# Mutating an antibody Fv against ClpS

The target is ClpS, the ATP-dependent Clp protease adapter protein, from an unclassified Candidatus Pelagibacter.

Target sequence: MNNLLKLPKNIRKKKINAPKKIALYLLNDDFTSMDFVVKILIMYFNKHNHEAEKLMIKVHTYGKALCGIYSLDIGITKRNAVNKYSRDNSYPLKCISKKI

Starting Fv: VH: EVQLVESGGGLVKPGGSLRLSCAASGYSSSNSAIHWVRQAPGKGLEWIGYIHTDSGFPHYNEKFKTRFTISVDKAKNSAYLQMNSLRAEDTAVYYCTRAEYGKRAFDYWGQGTLVTVSS VL: DIQMTQSPSSLSASVGDRVTITCRASEDIYDGLAWYQQKPGKVPKLLIYDASKLQTGVPSRFSGTGSGTDYTLTISSLQPEDVATYFCQQYLMYPRTFGQGTKLEIK

Co-folded model of the target and the binder:
Amino acid sequence: MNNLLKLPKNIRKKKINAPKKIALYLLNDDFTSMDFVVKILIMYFNKHNHEAEKLMIKVHTYGKALCGIYSLDIGITKRNAVNKYSRDNSYPLKCISKKI
Amino acid sequence: EVQLVESGGGLVKPGGSLRLSCAASGYSSSNSAIHWVRQAPGKGLEWIGYIHTDSGFPHYNEKFKTRFTISVDKAKNSAYLQMNSLRAEDTAVYYCTRAEYGKRAFDYWGQGTLVTVSS
Amino acid sequence: DIQMTQSPSSLSASVGDRVTITCRASEDIYDGLAWYQQKPGKVPKLLIYDASKLQTGVPSRFSGTGSGTDYTLTISSLQPEDVATYFCQQYLMYPRTFGQGTKLEIK
């Protein structure tokens, strides 16, 4: 019954802390302004202006761009926050996630 | 009511040029886009590119980028497809299309204009 | 580029049959998929968007399912007016790409 309590801490820590990373992408659409995409990249993905403008251009030219890689819980929270903020500002901008 | 009307199709010899027009009415959003899609007779659909009507910023399928130019005239509520160095394989019906706000799928299609490239 | 492969290329079915058409993407498209109907001599018409959402004015006998790379259009009870070619389309990335089409006939 108490075999879980006898597991080595590194096995429990490794199992609990199994490294799951999640990649976040912004998707292009026909309605979200370029300025709003730059704003999202600065506010939610900690990009400075030059990098944010480069990524915005990638969203336009490729249809999506990688915005960052995060732990699973942080990444999901950030994805949901970006989507909510976009809707609150009447933009259909979509942030999606992909497990790595 | 959104309506899209293509015009400017016709017969052109290989190596020639042609400009297609897409007149839009009922187009309400300043942040929307017009897309060009073509369909060879009896064949499938092929996306050419789009232009934002607000910024005039175009984007192309790389297949067409060197020969085709998309532009917009906001005063006339019109988009254009300039086609240069035409080839027989460019023979198709050319559509302009649009997505309704909140969609990325095309829910508005014009009736198309036929381009025939033949010697 | 994301390739879209439809199956079958054509089919024949009877009025009242349940019809399924499949579309496979070469990579995950995250439900960024539409289905279009093109009747002979007509322009394409949007049926389903975001993989499963029914476009306004489209009969409820049409439905879309699937996720990841595999998507299905279903007509629950085929009607004579459903004779058409059906196309899937992805819009996750540019270039936007279409399946080659599935021609549906009544036998």
């Amino acid at each position: 019954m108490n075999n879980l309590l006898k597991l080595p801490k590194n096995i429990r820590k490794k199992k609990i802390n199994a490294p799951k990373k999640i990649a976040l992408y912004l998707l292009n659409d026909d309605f979200t302004s370029m300025d709003f995409v730059v704003k999202i990249l600065i506010m939610y993905f900690n990009k400075h202006n030059h990098e944010a403008e480069k990524l915005m251009i990638k969203v336009h030219t490729y249809g999506k761009a990688l915005c960052g890689i995060y732990s699973l819980d942080i990444g999901i929270t950030k994805r949901n926050a970006v989507n909510k903020y976009s809707r609150d500002n009447s933009y259909p901008l979509k942030c999606i996630s992909k497990k790595i | 009511e959104v309506q899209l009307v293509e015009s400017g199709g016709g017969l052109v010899k290989p190596g020639g040029s042609l400009r297609l027009s897409c007149a839009a009415s009922g187009y309400s959003s300043s942040n929307s886009a017009i897309h060009w899609v073509r369909q060879a007779p009896g064949k499938g659909l092929e996306w050419i590119g789009y232009i934002h009507t607000d910024s005039g910023f175009p984007h192309y399928n790389e297949k067409f980028k060197t020969r085709f130019t998309i532009s917009v005239d906001k005063a006339k509520n019109s988009a254009y497809l300039q086609m240069n160095s035409l080839r027989a394989e460019d023979t198709a019906v050319y559509y302009c299309t649009r997505a309704e706000y909140g969609k990325r799928a095309f829910d508005y299609w014009g009736q198309g204009t036929l381009v025939t490239v033949s010697s | 580029d994301i390739q879209m492969t439809q199956s079958p290329s054509s089919l024949s079915a009877s009025v009242g049959d349940r019809v399924t058409i499949t579309c496979r993407a070469s990579e995950d498209i995250y439900d960024g998929l539409a289905w279009y109907q093109q009747k002979p001599g007509k322009v394409p018409k949007l049926l389903i968007y975001d993989a499963s959402k029914l476009q306004t004015g489209v009969p409820s006998r049409f439905s879309g399912t699937g996720s990841g790379t595999d998507y299905t259009l279903t007509i629950s009870s085929l009607q004579p007016e459903d004779v058409a070619t059906y196309f899937c389309q992805q819009y996750l990335m540019y270039p936007r790409t279409f399946g080659q089409g599935t021609k549906l006939e009544i036998k």

Numbering is sequential along each chain, and binder residues are labelled heavy or light. The site centres on a target loop carrying N28, the acidic D29 and D30, and the aromatic F31. The heavy chain covers this loop, the light chain meets the target strand residues L27, K64, I96 and K98, and both reach target H60 to G63. All structures and binding effects here are computed rather than measured.

## Heavy N31D and A33Y, light Y30I

Together, heavy N to D at position 31, heavy A to Y at position 33 and light Y to I at position 30 are predicted to be strongly detrimental to binding. The original residues touch target F31, D30, and I96 and K98, respectively. The design cannot be placed reliably, so no single mutation can be blamed.

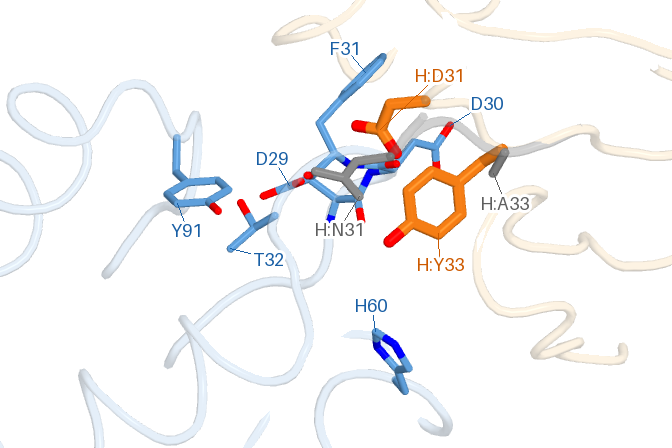
Heavy A33Y and N31D overlaid on the earlier pose near target D30 and F31, with old side chains gray, new ones orange and target residues blue. These views use one predicted model apiece and draw its polar contacts as dashes; only those that persist from model to model count as bonds in the text.

## Heavy S29T, light L92R

With heavy S to T at position 29 and light L to R at position 92, the modelled interaction is greatly weakened. Heavy S29 has no steady contact, whereas light L92 rests against target L27 and K64. Arginine may be repelled by that lysine, although no dependable pose shows this.

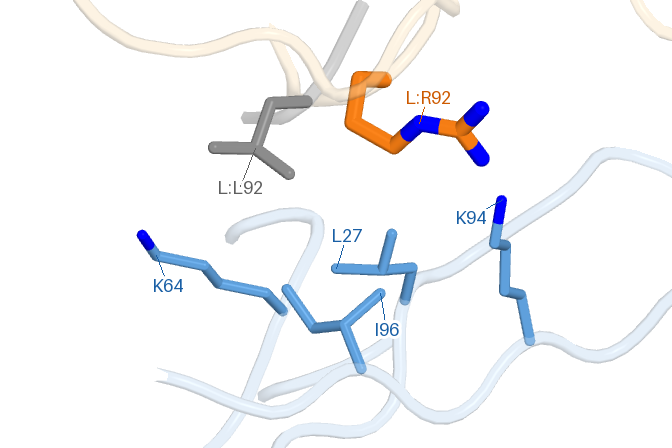
Light L92R beside target L27 and K64.

## Heavy N31L, light Y30P and Y94R

Heavy N to L at position 31, light Y to P at position 30 and light Y to R at position 94 are predicted to weaken binding sharply. The leucine still meets target F31, but the proline gives up target K98 and only grazes I96. Light R94 keeps the backbone hydrogen bond with target Y62 while exchanging the bond to N28 for one to the H60 backbone. Heavy H59 also loses target T61.

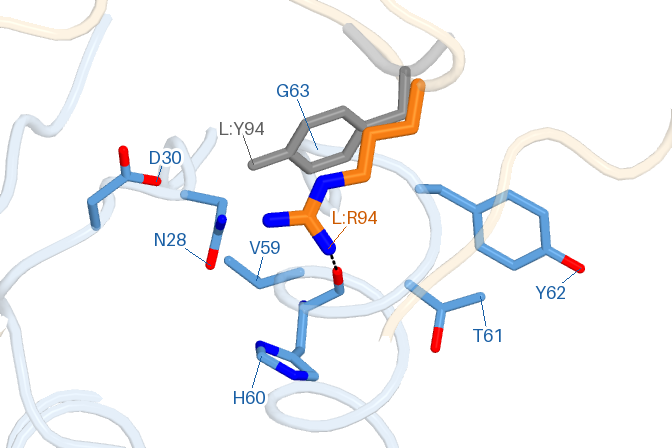
Light Y94R among target N28, H60 and Y62.

## Heavy S29W, A33R and Y50Q

Under the heavy mutations S to W at position 29, A to R at position 33 and Y to Q at position 50, predicted affinity drops steeply. Heavy A33 originally lies against target D30, and heavy Y50 hydrogen-bonds to target N28. Arginine might seem to suit the acidic loop, but this combination yields no reliable complex to interpret.

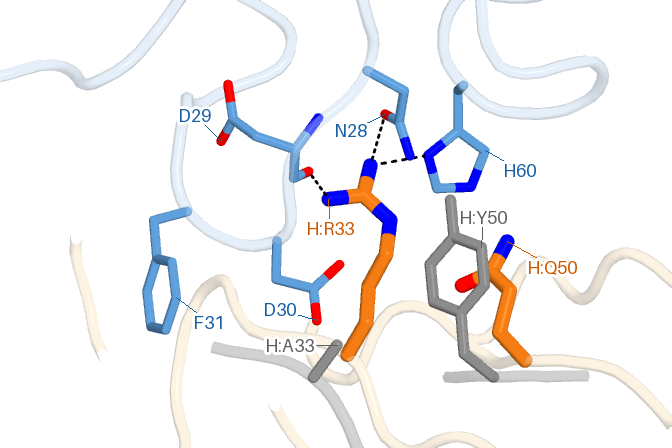
Heavy A33R and Y50Q near target N28 and D30.

## Heavy G102D, light G32K

Following heavy G to D at position 102 and light G to K at position 32, the binder is expected to bind far less tightly. The heavy glycine only brushes target F31 and P92, and the light one has no stable contact. The new pose is uncertain; charged side chains may crowd or reshape these loops.

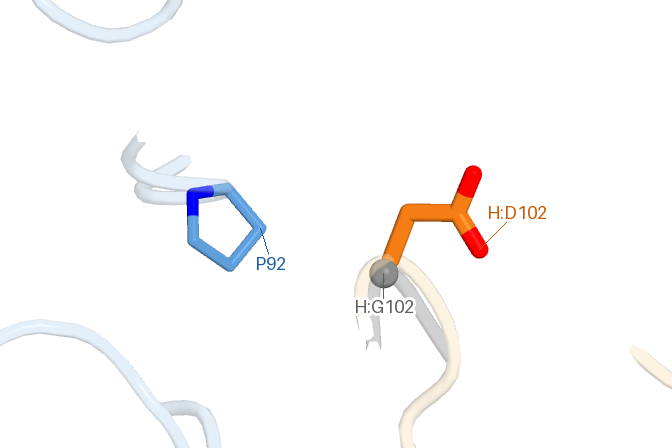
Heavy G102D beside target P92.

## Heavy S32G and E100A, light Y30H

The design with heavy S to G at position 32, heavy E to A at position 100 and light Y to H at position 30 is predicted to bind more tightly than the running best, and replaces it. Light H30 preserves the ring packing against target I96 and K98, while heavy positions 31 and 32 ease away from target F31. These contacts do not explain the gain, though removing a glutamate near an acidic loop may help.

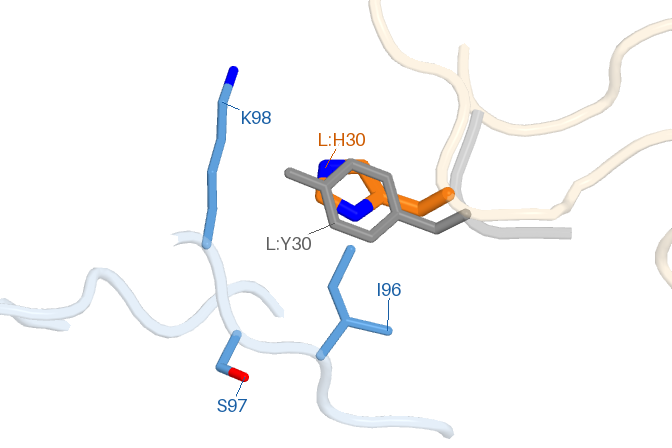
Light Y30H beside target I96 and K98.

## Heavy Y101K, light L92W and Y94F

Applied to this binder, heavy Y to K at position 101, light L to W at position 92 and light Y to F at position 94 are predicted to be detrimental. The lysine retains contact with target F31, S90 and P92, and the tryptophan adds target Y25 and I96. However, light F94 lacks the hydroxyl that bonds to target N28, and heavy H35 and R104 lose packing against target D30 and D29. These losses at the central loop may outweigh the added contacts.

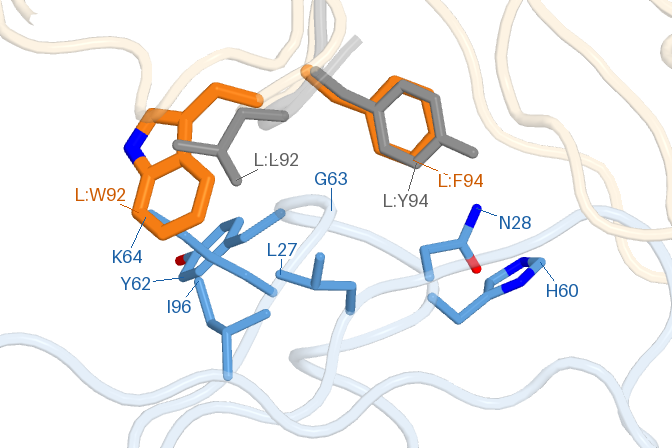
Light Y94F and L92W near target L27, N28 and K64.

## Heavy Y101L and G102A, light L92F

With heavy Y to L at position 101, heavy G to A at position 102 and light L to F at position 92, the computed interaction is much weaker. Heavy Y101 covers target F31 and P92 and hydrogen-bonds to the S90 backbone. A leucine side chain cannot form that bond, but without a trustworthy pose the cause stays open.

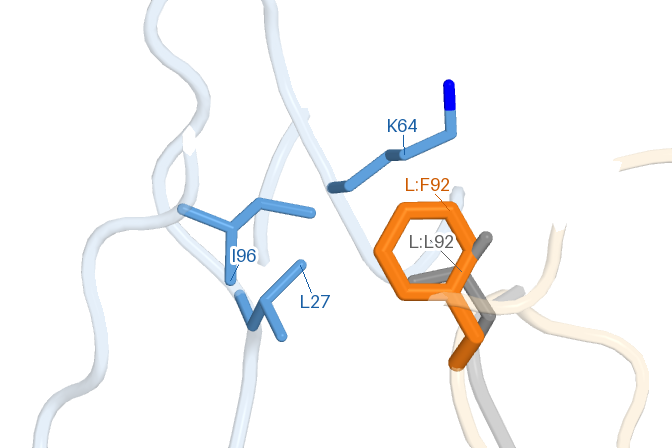
Light L92F overlaid on the earlier pose near target L27, K64 and I96.

## Heavy H52R, light G32Q

Heavy H to R at position 52 and light G to Q at position 32 are predicted to strengthen binding, and both are carried forward. Where the histidine only skims the surface, heavy R52 hydrogen-bonds to the backbone of target D30 and T32 and lies against F31 and H60. Its length and hydrogen-bond donors plausibly suit this loop. Light Q32 adds contact with target L27, and heavy R104 reaches target L27 and the N28 backbone while escaping the like charge of K94. Either mutation could be responsible.

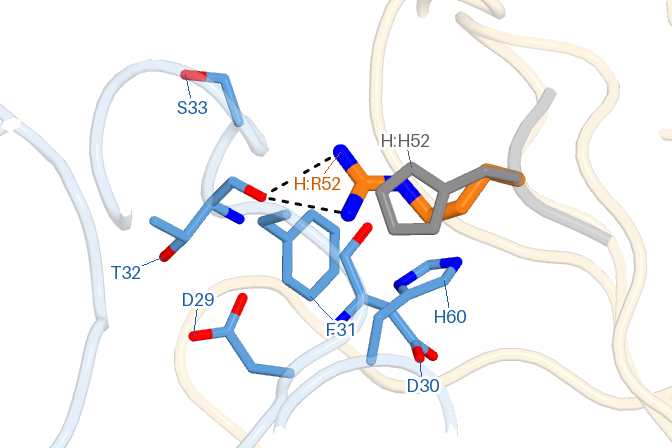
Heavy H52R among target D30, F31, T32 and H60.

## Heavy A33Y, A99T and D107A

Under the heavy mutations A to Y at position 33, A to T at position 99 and D to A at position 107, predicted affinity goes up, giving a new running best. Heavy Y33 keeps the packing against target D30 and adds hydrogen bonds to N28 and the D29 backbone. Heavy T99 bonds to target D30, which alanine hardly reaches, and heavy position 107 stays out of contact.

Nearby, heavy Y50 releases target N28, and heavy R52 trades target D30 for a bond to H60. The new hydroxyls appear to suit the polar loop. The same tyrosine features in the unsuccessful first design, so its effect may depend on context or have been masked there.

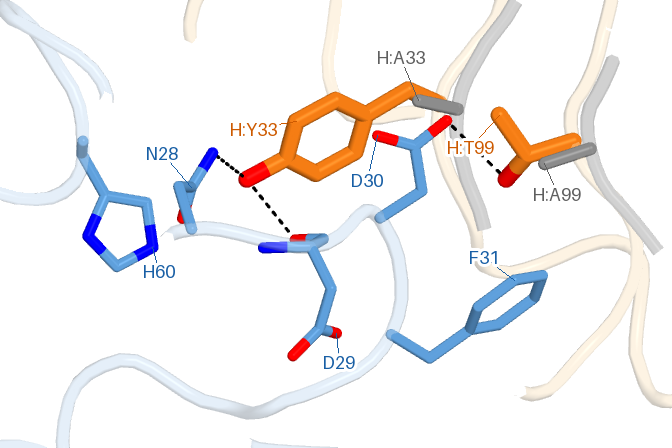
Heavy A33Y and A99T near target N28, D29 and D30.

## Heavy Y50S and T99M, light L92E

Following heavy Y to S at position 50, heavy T to M at position 99 and light L to E at position 92, binding is expected to be far weaker. The serine loses the tyrosine's current bond to the target H60 backbone, and the methionine touches target D30 without bonding. Heavy Y33 and R52 lose their hydrogen bonds too. Light E92 leaves target L27 and forms a salt bridge with K64, apparently too little compensation.

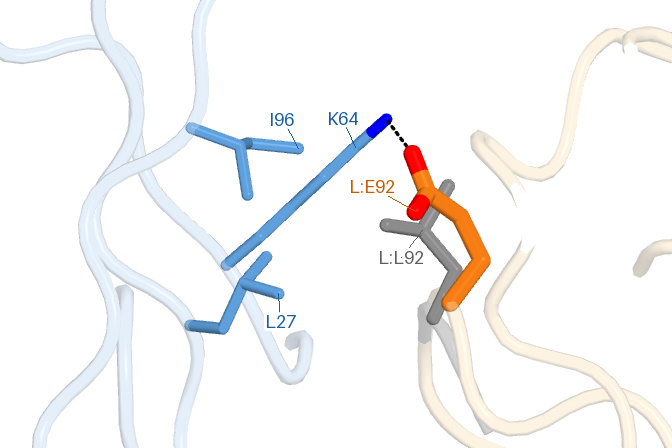
Light L92E beside target L27 and K64.

## Heavy H35Y and R104L

The design with heavy H to Y at position 35 and heavy R to L at position 104 is predicted to bind much less tightly than the running best. Heavy Y35 still bonds to target D30, but heavy L104 keeps only target D29, losing L27 and the N28 backbone. The bonds from heavy Y33 to target D29 and heavy R52 to target H60 also disappear, suggesting an interdependent network.

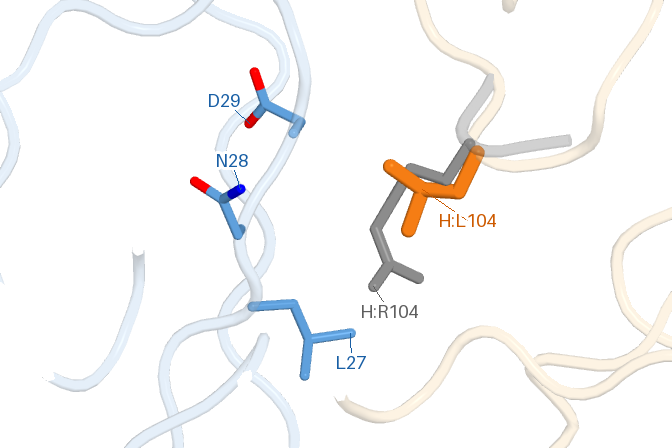
Heavy R104L near target L27, N28 and D29.

## Heavy A100L and Y101S, light D50Y

Together, heavy A to L at position 100, heavy Y to S at position 101 and light D to Y at position 50 are predicted to be highly detrimental. They remove the ring covering target F31 and P92, along with the charge through which light D50 now pairs with target K94. Either loss could matter, but the new binding mode is unresolved.

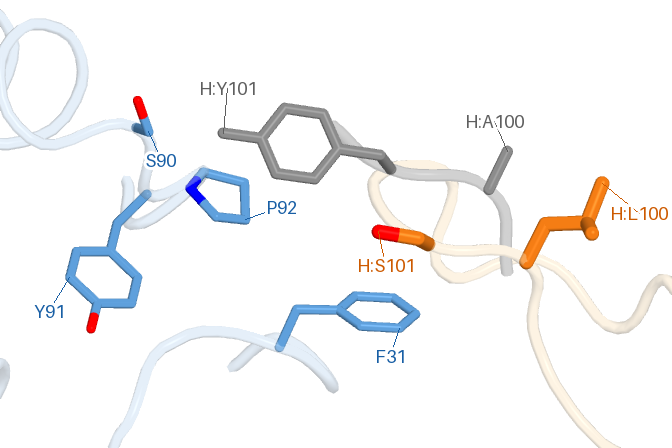
Heavy Y101S and A100L near target F31, S90 and P92.

## Heavy R52K and G102N, light D50N

With heavy R to K at position 52, heavy G to N at position 102 and light D to N at position 50, the modelled interaction is roughly preserved, and the running best stands. Heavy K52 meets target M34, as the arginine does, but lacks the H60 bond. Light N50 loses the salt bridge to target K94, and heavy position 102 still grazes target P92. Both lost interactions therefore seem dispensable in this combination.

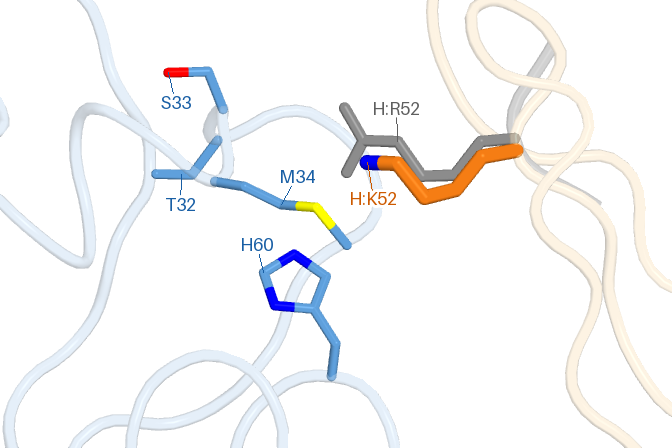
Heavy R52K beside target M34 and H60.

## Heavy Y50T and T99I, light L92M

Heavy Y to T at position 50, heavy T to I at position 99 and light L to M at position 92 are predicted to weaken binding severely. The isoleucine and methionine add packing against target F31 and I96. Yet heavy positions 50 and 99 lose their bonds to target H60 and D30, and heavy Y33 again loses target N28 and D29. Nonpolar contact seems a poor substitute for this network.

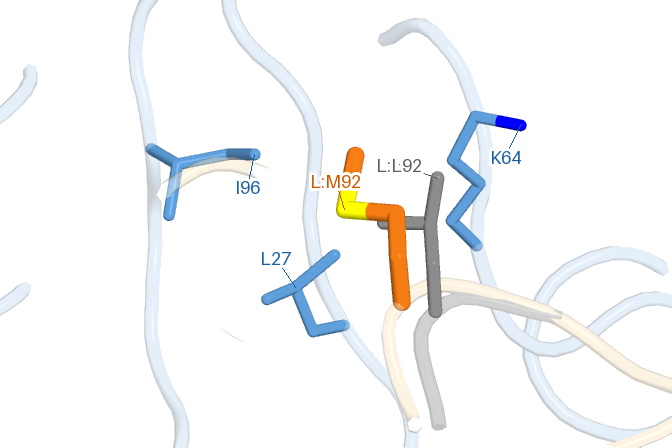
Light L92M near target L27, K64 and I96.

## Heavy R52D and Y101R, light Y94R

Under heavy R to D at position 52, heavy Y to R at position 101 and light Y to R at position 94, predicted affinity falls sharply. The design removes tyrosines that engage target F31 and N28, and replaces the arginine bonded to target H60 with an acid. Repulsion from the nearby acidic loop is possible, but no credible pose emerges to confirm it.

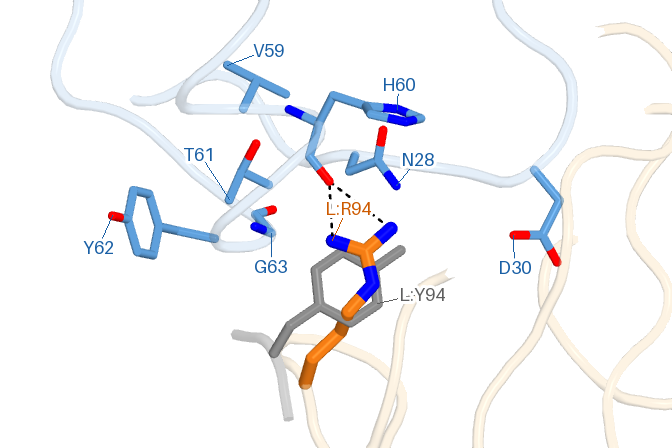
Light Y94R among target N28, H60 and Y62.

## The resulting interface

The best design overall is the one completed by the mutations at heavy positions 33, 99 and 107. It carries heavy G32, Y33, R52, T99, A100 and A107 with light H30 and Q32. Its interface is modelled confidently, and it is predicted to bind far better than the start.

Final Fv: VH: EVQLVESGGGLVKPGGSLRLSCAASGYSSSNGYIHWVRQAPGKGLEWIGYIRTDSGFPHYNEKFKTRFTISVDKAKNSAYLQMNSLRAEDTAVYYCTRTAYGKRAFAYWGQGTLVTVSS VL: DIQMTQSPSSLSASVGDRVTITCRASEDIHDQLAWYQQKPGKVPKLLIYDASKLQTGVPSRFSGTGSGTDYTLTISSLQPEDVATYFCQQYLMYPRTFGQGTKLEIK

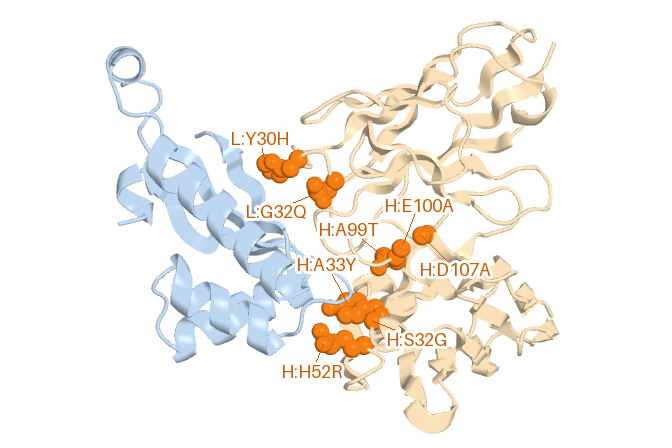
The final complex, with the target pale blue, the binder pale orange and side chains that differ from the start as orange spheres.

The predictions favor a hydrogen-bond network around target N28, D29 and D30, supplied by heavy Y33, H35, T99 and R104 and light Y94, with heavy Y50 bonding to target H60 alongside. They also favor a long basic residue at heavy position 52, tyrosine at heavy position 101 over target F31 and P92, a ring at light position 30 against target I96 and K98, and leucine at light position 92.

Because the mutations come in groups, these preferences remain inferences. The predictions disfavor combinations that shorten heavy Y50, make heavy position 99 bulky and nonpolar, or replace heavy Y101 or light Y94. Extra packing or a salt bridge at the edge does not appear to repay hydrogen bonds lost at the central loop.